The target is the biotin attachment protein from Dictyoglomus, or possibly one domain of it.

Target sequence: MVKNIVMPKVSDVMENGTVTTWLKKEGEKIQKGEPLLEIEVEKAIMEIESEYDGYLRKILVKEGETVPVGTVLAYVTDTLDEEIPE

Starting nanobody (VHH), numbered sequentially along the chain: DVQLVESGGGLVQAGGSLRVSCAASGRTSSLSLMGWFRQAPGKEREFVAAIILVFGITYYADSVKGRFTISRDSAKNTVYLQMNSLKPEDTAVYYCAAAVRVSLKRHRGTSAYDYWGQGTQVTVSS

All structures and outcomes here come from computed predictions, and no affinity was measured.

## Variant 1: L104W

The binder's L104, in CDR3, lay against the target's M46. Replacing it with tryptophan lowered predicted affinity. The complex could not be modelled reliably, so there were no new contacts to read, though the larger ring may have fitted poorly in the starting arrangement.

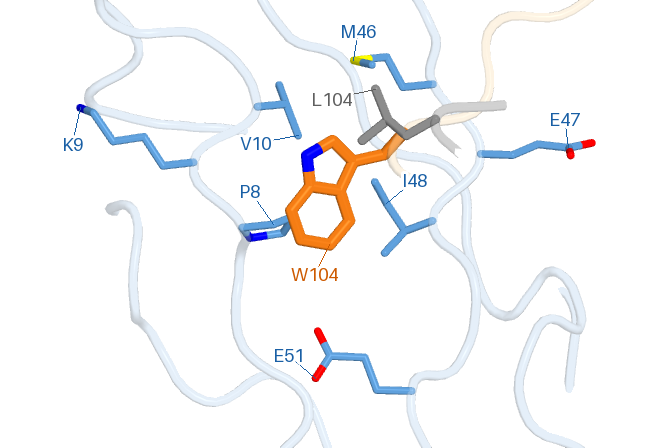
L104W near target P8, V10, M46 and I48, with the old side chain gray, the new one orange and target residues blue. These views use one predicted model apiece and draw its polar contacts as dashes; only those that persist from model to model count as bonds in the text.

## Variant 2: R101H

In CDR3, R101 touched target I45 and formed a salt bridge with E38. The histidine variant was expected to be a weaker binder. Its placement on the target was uncertain. Histidine is shorter and usually uncharged, but the cause remained unresolved.

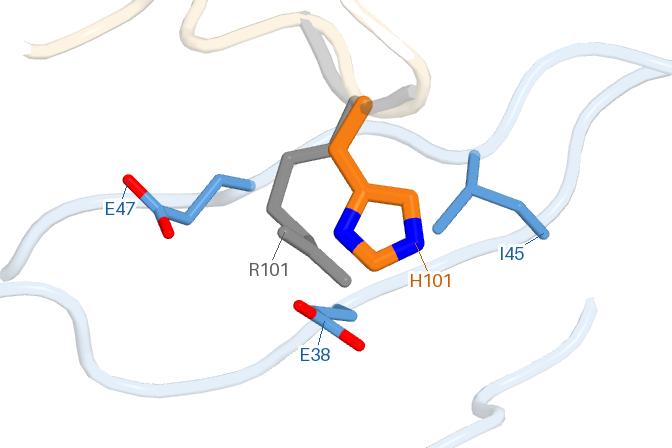
R101H beside target E38, I45 and E47.

## Variant 3: K105R

K105, also in CDR3, rested against target E49. With arginine there, predicted affinity was about the same. R105 kept both the contact and the positive charge, apparently adding nothing. The starting design remained the running best.

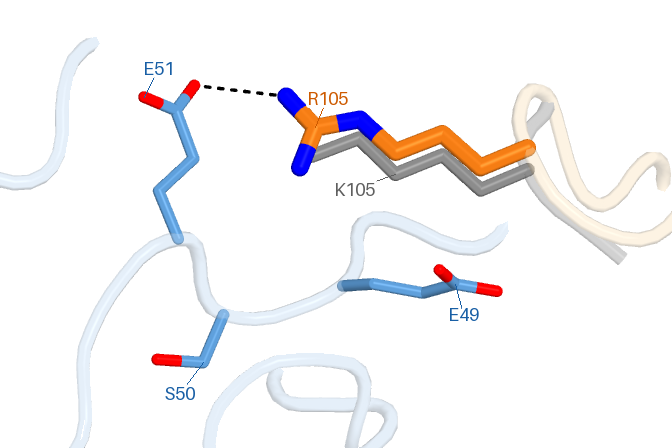
K105R with target E49, S50 and E51.

## Variant 4: F55N

The ring of F55, in CDR2, contacted target S11, V41 and E42. On mutation to asparagine, predicted affinity rose sharply, and this became the running best.

N55 still touched E42 and now hydrogen-bonded to the backbone of V41 and E42. A small amide probably suited this loop's exposed backbone better than a ring unable to make such bonds.

The wider interface shifted too. Binder V54 reached target K43, L104 reached P8, and R101 gained a salt bridge with E47 while packing less against E38. Binder S32 lost its contacts with A44 and I45. Some of the gain may have come from this reseating.

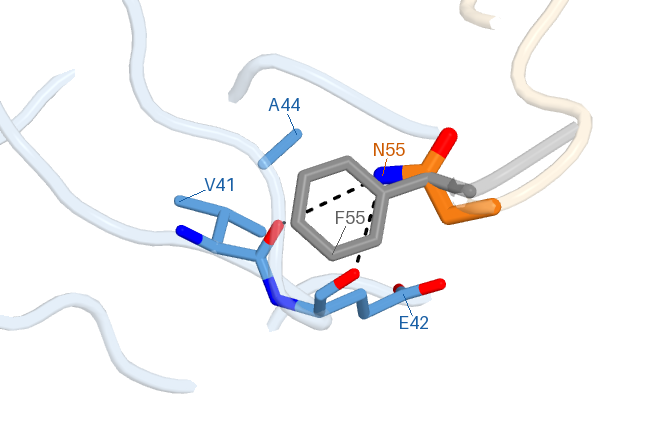
F55N near target V41, E42 and A44, with the old binder laid onto the new pose.

## Variant 5: N55F/H107Y

This pair removed N55, with its bonds to the target's V41 and E42 backbone, and changed H107, a CDR3 residue with no stable target contact. Predicted affinity was much lower.

F55 returned to its former contacts, as did binder S32, while Y107 found no lasting partner. Binder I57 lost target S11, R101 its bridge to E47, and S103 its bond to E49. Given variant 4, restoring phenylalanine probably explained much of the drop, although tyrosine may have contributed.

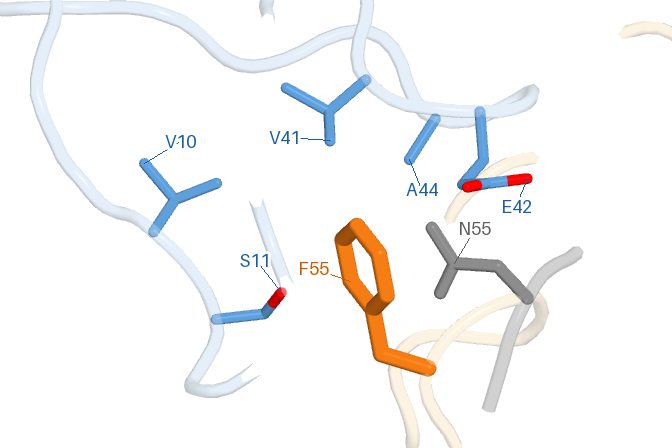
N55F near target S11, V41, E42 and A44.

## Variant 6: K105N

In the running best, K105 made a backbone hydrogen bond to target E49 and a salt bridge with E51. Asparagine was expected to reduce affinity. N105 kept the backbone bond and added another hydrogen bond to E49, which apparently did not make up for the lost charge pair in this setting.

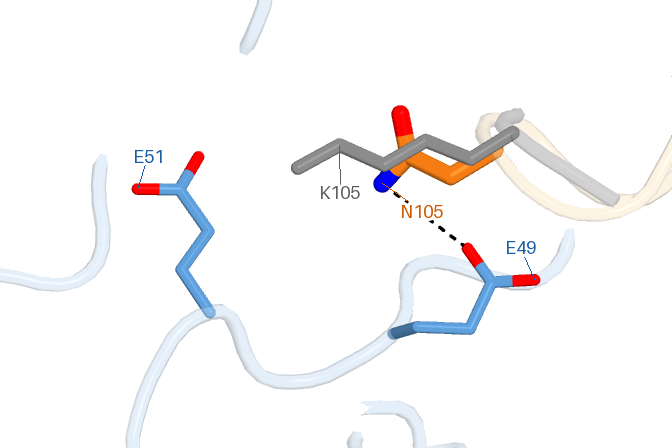
K105N with target E49 and E51.

## Variant 7: V102F

V102 sat against target M46 and paired backbone to backbone with E47, as neighbouring β-strands do. With phenylalanine, predicted affinity fell steeply. No dependable binding arrangement emerged. Valine is compact and favors strands, and a bulky ring may have crowded the pairing.

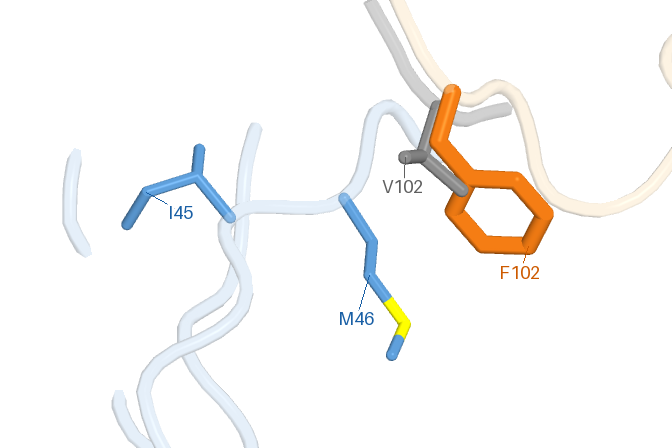
V102F beside target I45 and M46.

## Variant 8: L104W

By now L104 contacted target P8, V10, M46 and I48, and its backbone bonded to that of E47. The tryptophan variant was expected to be a stronger binder and was carried forward.

W104 retained all these contacts, although binder S103 lost its bond to E49. The larger ring probably covered the hydrophobic patch more fully. The same mutation had lowered predicted affinity in variant 1, suggesting that tryptophan needed the arrangement brought about by F55N.

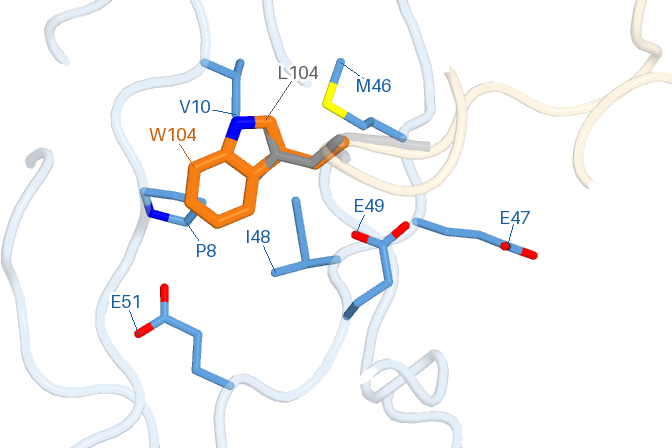
L104W among target P8, V10, M46 and I48.

## Variant 9: S103N

S103, in CDR3, only grazed target M46, E47 and E49. Predicted affinity was lower with asparagine. N103 was just as loosely engaged, so the contacts did not explain the decline.

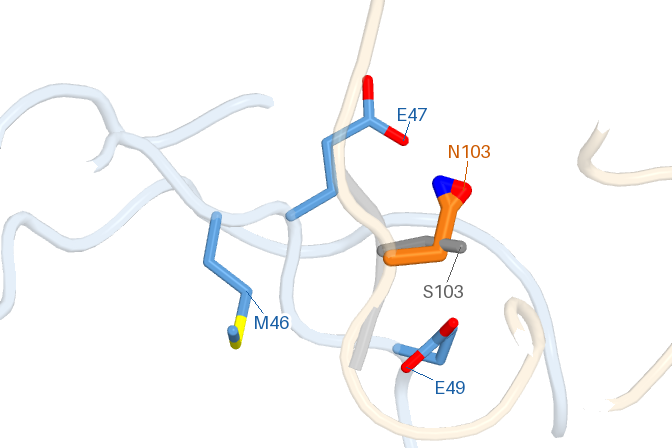
S103N near target M46, E47 and E49.

## Variant 10: H107Y

Here H107, which had no persistent target contact, was mutated alone. Predicted affinity fell. Y107 also stayed off the target, while binder S103 and K105 gained contacts with E49. Those gains did not account for the result, which may have reflected an indirect effect on the loop.

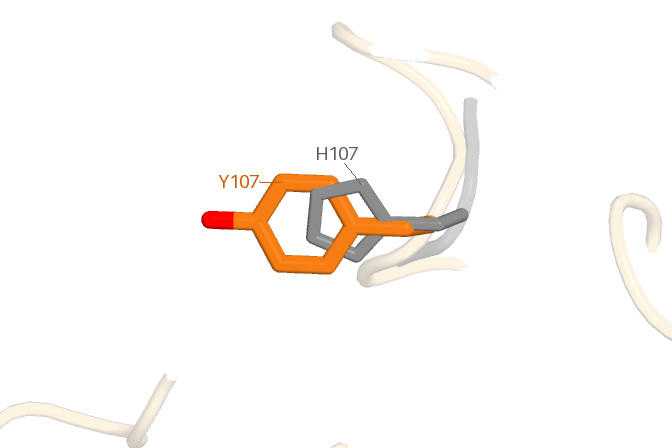
H107Y, with no target residue close enough to draw.

## Variant 11: R101L

R101 formed salt bridges with target E38 and E47. Substituting leucine left predicted affinity essentially unchanged, and arginine was kept. L101 merely brushed E47. The bridges evidently contributed little, perhaps because exposed charges are already well satisfied by water.

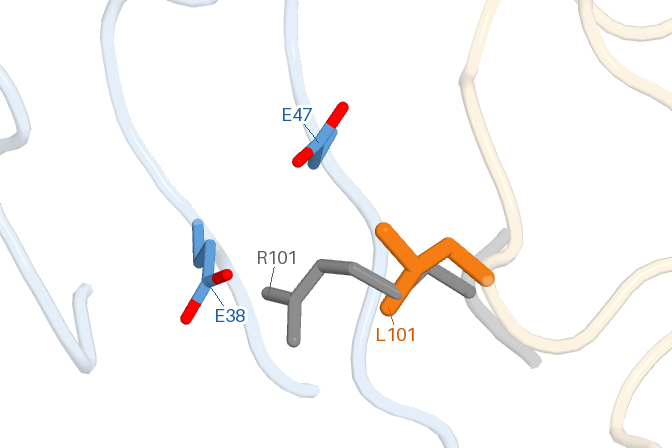
R101L with target E38 and E47.

## Variant 12: N55H/S103D

N55 bonded to the backbone of target V41 and E42, while S103 lightly touched M46, E47 and E49. Changing them to histidine and aspartate was expected to reduce affinity greatly.

The resulting model was too uncertain to interpret. Histidine may have failed to reproduce the amide's bonds, and aspartate may have been repelled by the two glutamates nearby, but neither mutation was tested alone.

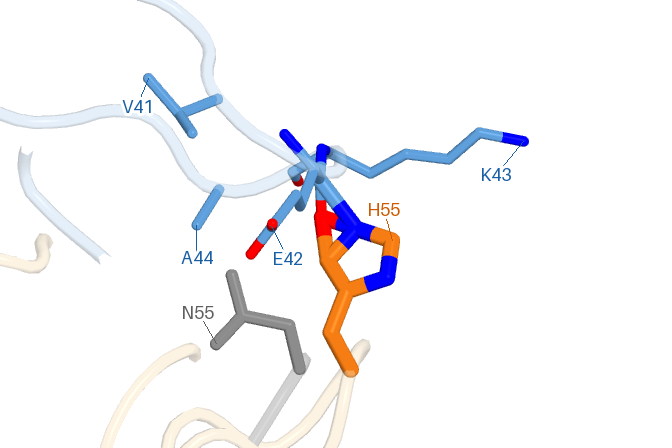
N55H near target V41, E42, K43 and A44.

## Variant 13: V102F

V102, still touching target M46 and paired with E47, was now mutated with W104 present. Predicted affinity was far lower.

This time F102 could be placed and kept both contacts. However, binder W104 lost M46 and N55 lost its bond to V41. The ring seemed to disturb other anchors, supporting the crowding suspected in variant 7.

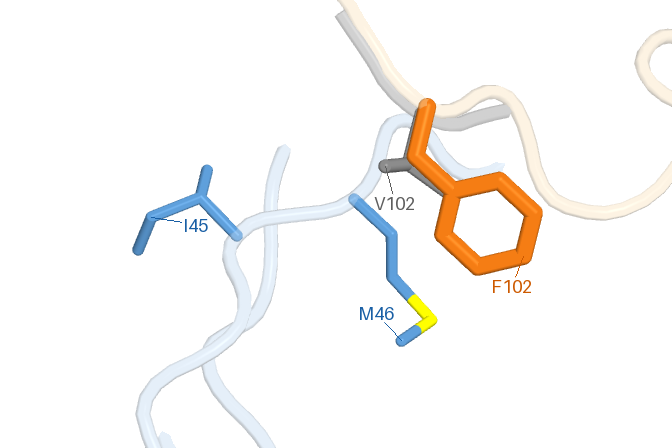
V102F next to target I45 and M46.

## Variant 14: S103N/K105N

S103 had only marginal contact with target M46, E47 and E49, whereas K105 bonded to E49 and formed a salt bridge with E51. With asparagine at both positions, predicted affinity rose, giving a new running best.

N103 hydrogen-bonded to E47 and E49, N105 bonded to the E49 backbone, and both lay against E49. The E51 bridge disappeared, and binder R106 lost its bridge to E47 and its backbone bond to E49.

Each mutation alone had lowered predicted affinity, although K105N was tested before W104 was present. The gain therefore belonged to the pair. Shortening residue 105 may have let the loop settle where N103 could engage both glutamates.

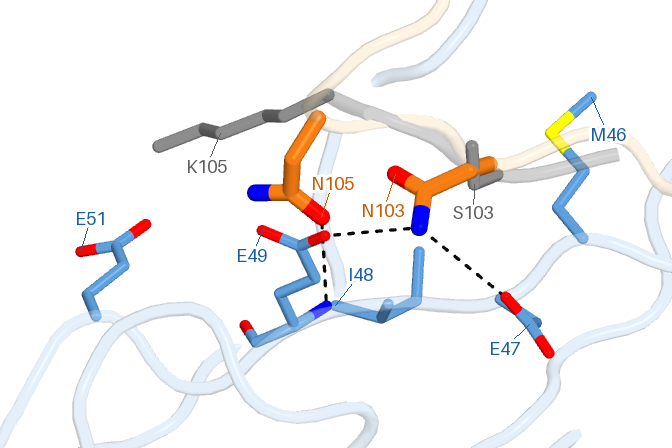
S103N/K105N along target M46 to E49 and E51.

## Variant 15: W104L/N105R

W104 covered target P8, V10 and I48 and paired with the E47 backbone, while N105 bonded to the E49 backbone. The variant carrying leucine and arginine was expected to be a much weaker binder.

L104 reached the same patch plus M46 and E49, and R105 formed a salt bridge with E51. Yet binder N103 lost its hold on E49, and R106 exchanged its salt bridge there for a backbone bond. The smaller hydrophobic residue and the disrupted polar network could both have mattered, and the new contacts did not compensate.

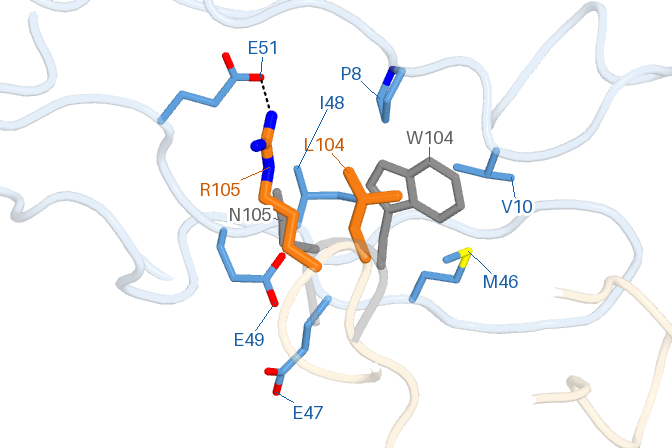
W104L/N105R near target P8, V10, M46, I48, E49 and E51.

## Variant 16: Y59N

Y59, in CDR2, hydrogen-bonded to the backbone of target V10. Asparagine brought a large fall in predicted affinity. N59 made no stable contact, and binder W104 lost P8. The shorter side chain probably could not span the gap, and the tyrosine may also have helped position the tryptophan.

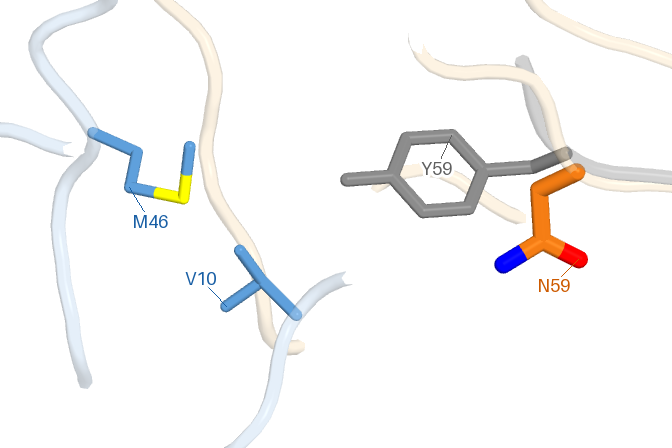
Y59N with target V10 and M46.

## Variant 17: Y59N/R101A

These mutations removed both the Y59 bond to target V10 and the R101 salt bridge with E38. Predicted affinity was much lower. The binder could not be positioned with any certainty. Since Y59N alone had caused a large drop, the result said little about alanine.

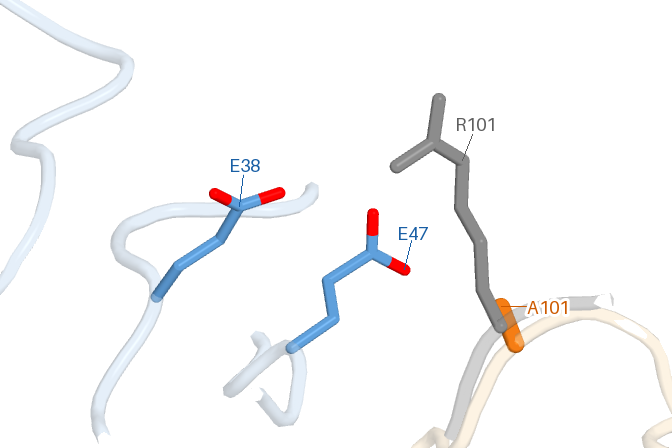
R101A near target E38 and E47.

## Variant 18: R101N

R101, bridged to target E38, was replaced by asparagine with Y59 intact. Predicted affinity held roughly level, and the running best was retained. N101 had no consistent target contact, while binder I52 gained one with M46. As in variant 11, the salt bridge appeared dispensable.

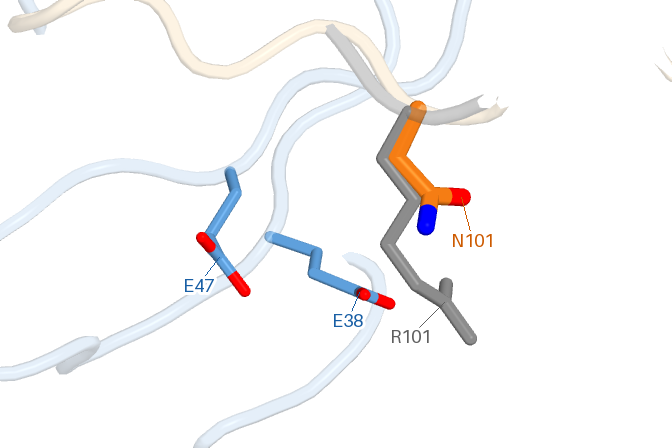
R101N beside target E38 and E47.

## What the predictions favor

The best design overall was variant 14, carrying F55N/S103N/L104W/K105N. Its interface was confidently modelled, and its predicted affinity was far higher than that of the starting nanobody.

Final sequence: DVQLVESGGGLVQAGGSLRVSCAASGRTSSLSLMGWFRQAPGKEREFVAAIILVNGITYYADSVKGRFTISRDSAKNTVYLQMNSLKPEDTAVYYCAAAVRVNWNRHRGTSAYDYWGQGTQVTVSS

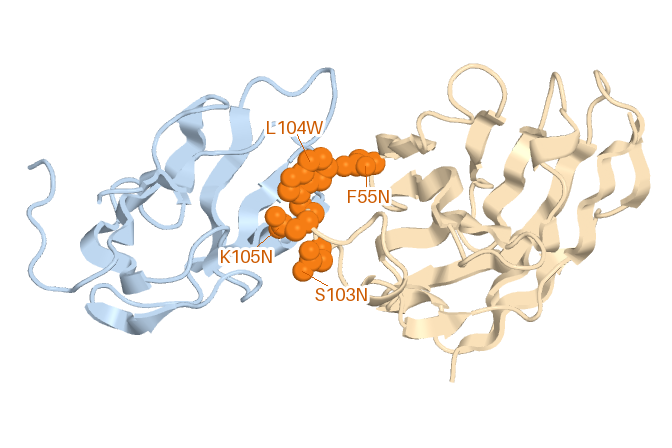
The final complex, with the target pale blue, the binder pale orange and side chains that differ from the start as orange spheres.

In CDR2, the predictions favored side chains that hydrogen-bond to exposed target backbone: a small amide at 55 for V41 and E42, and tyrosine at 59 for V10. Binder V54 and I57 added contacts but were never varied.

In CDR3, they favored backbone pairing with target E47, a compact valine at 102 beside M46, and tryptophan at 104 over P8, V10 and I48, provided N55 was present. Around target E47 and E49, asparagines at 103 and 105 were favored as a pair, alongside the untested salt bridge from binder R106 to E49.

Although this surface is rich in glutamate, bridges to E38 and E51 were not essential. Position 101 tolerated leucine and asparagine in later designs, though histidine was disfavored in the starting one. The choices to avoid were phenylalanine at 55 or 102, shortening Y59 to asparagine, tyrosine at 107, and either asparagine of the 103/105 pair alone. Histidine at 55 and aspartate at 103 were disfavored together, with their separate effects unknown.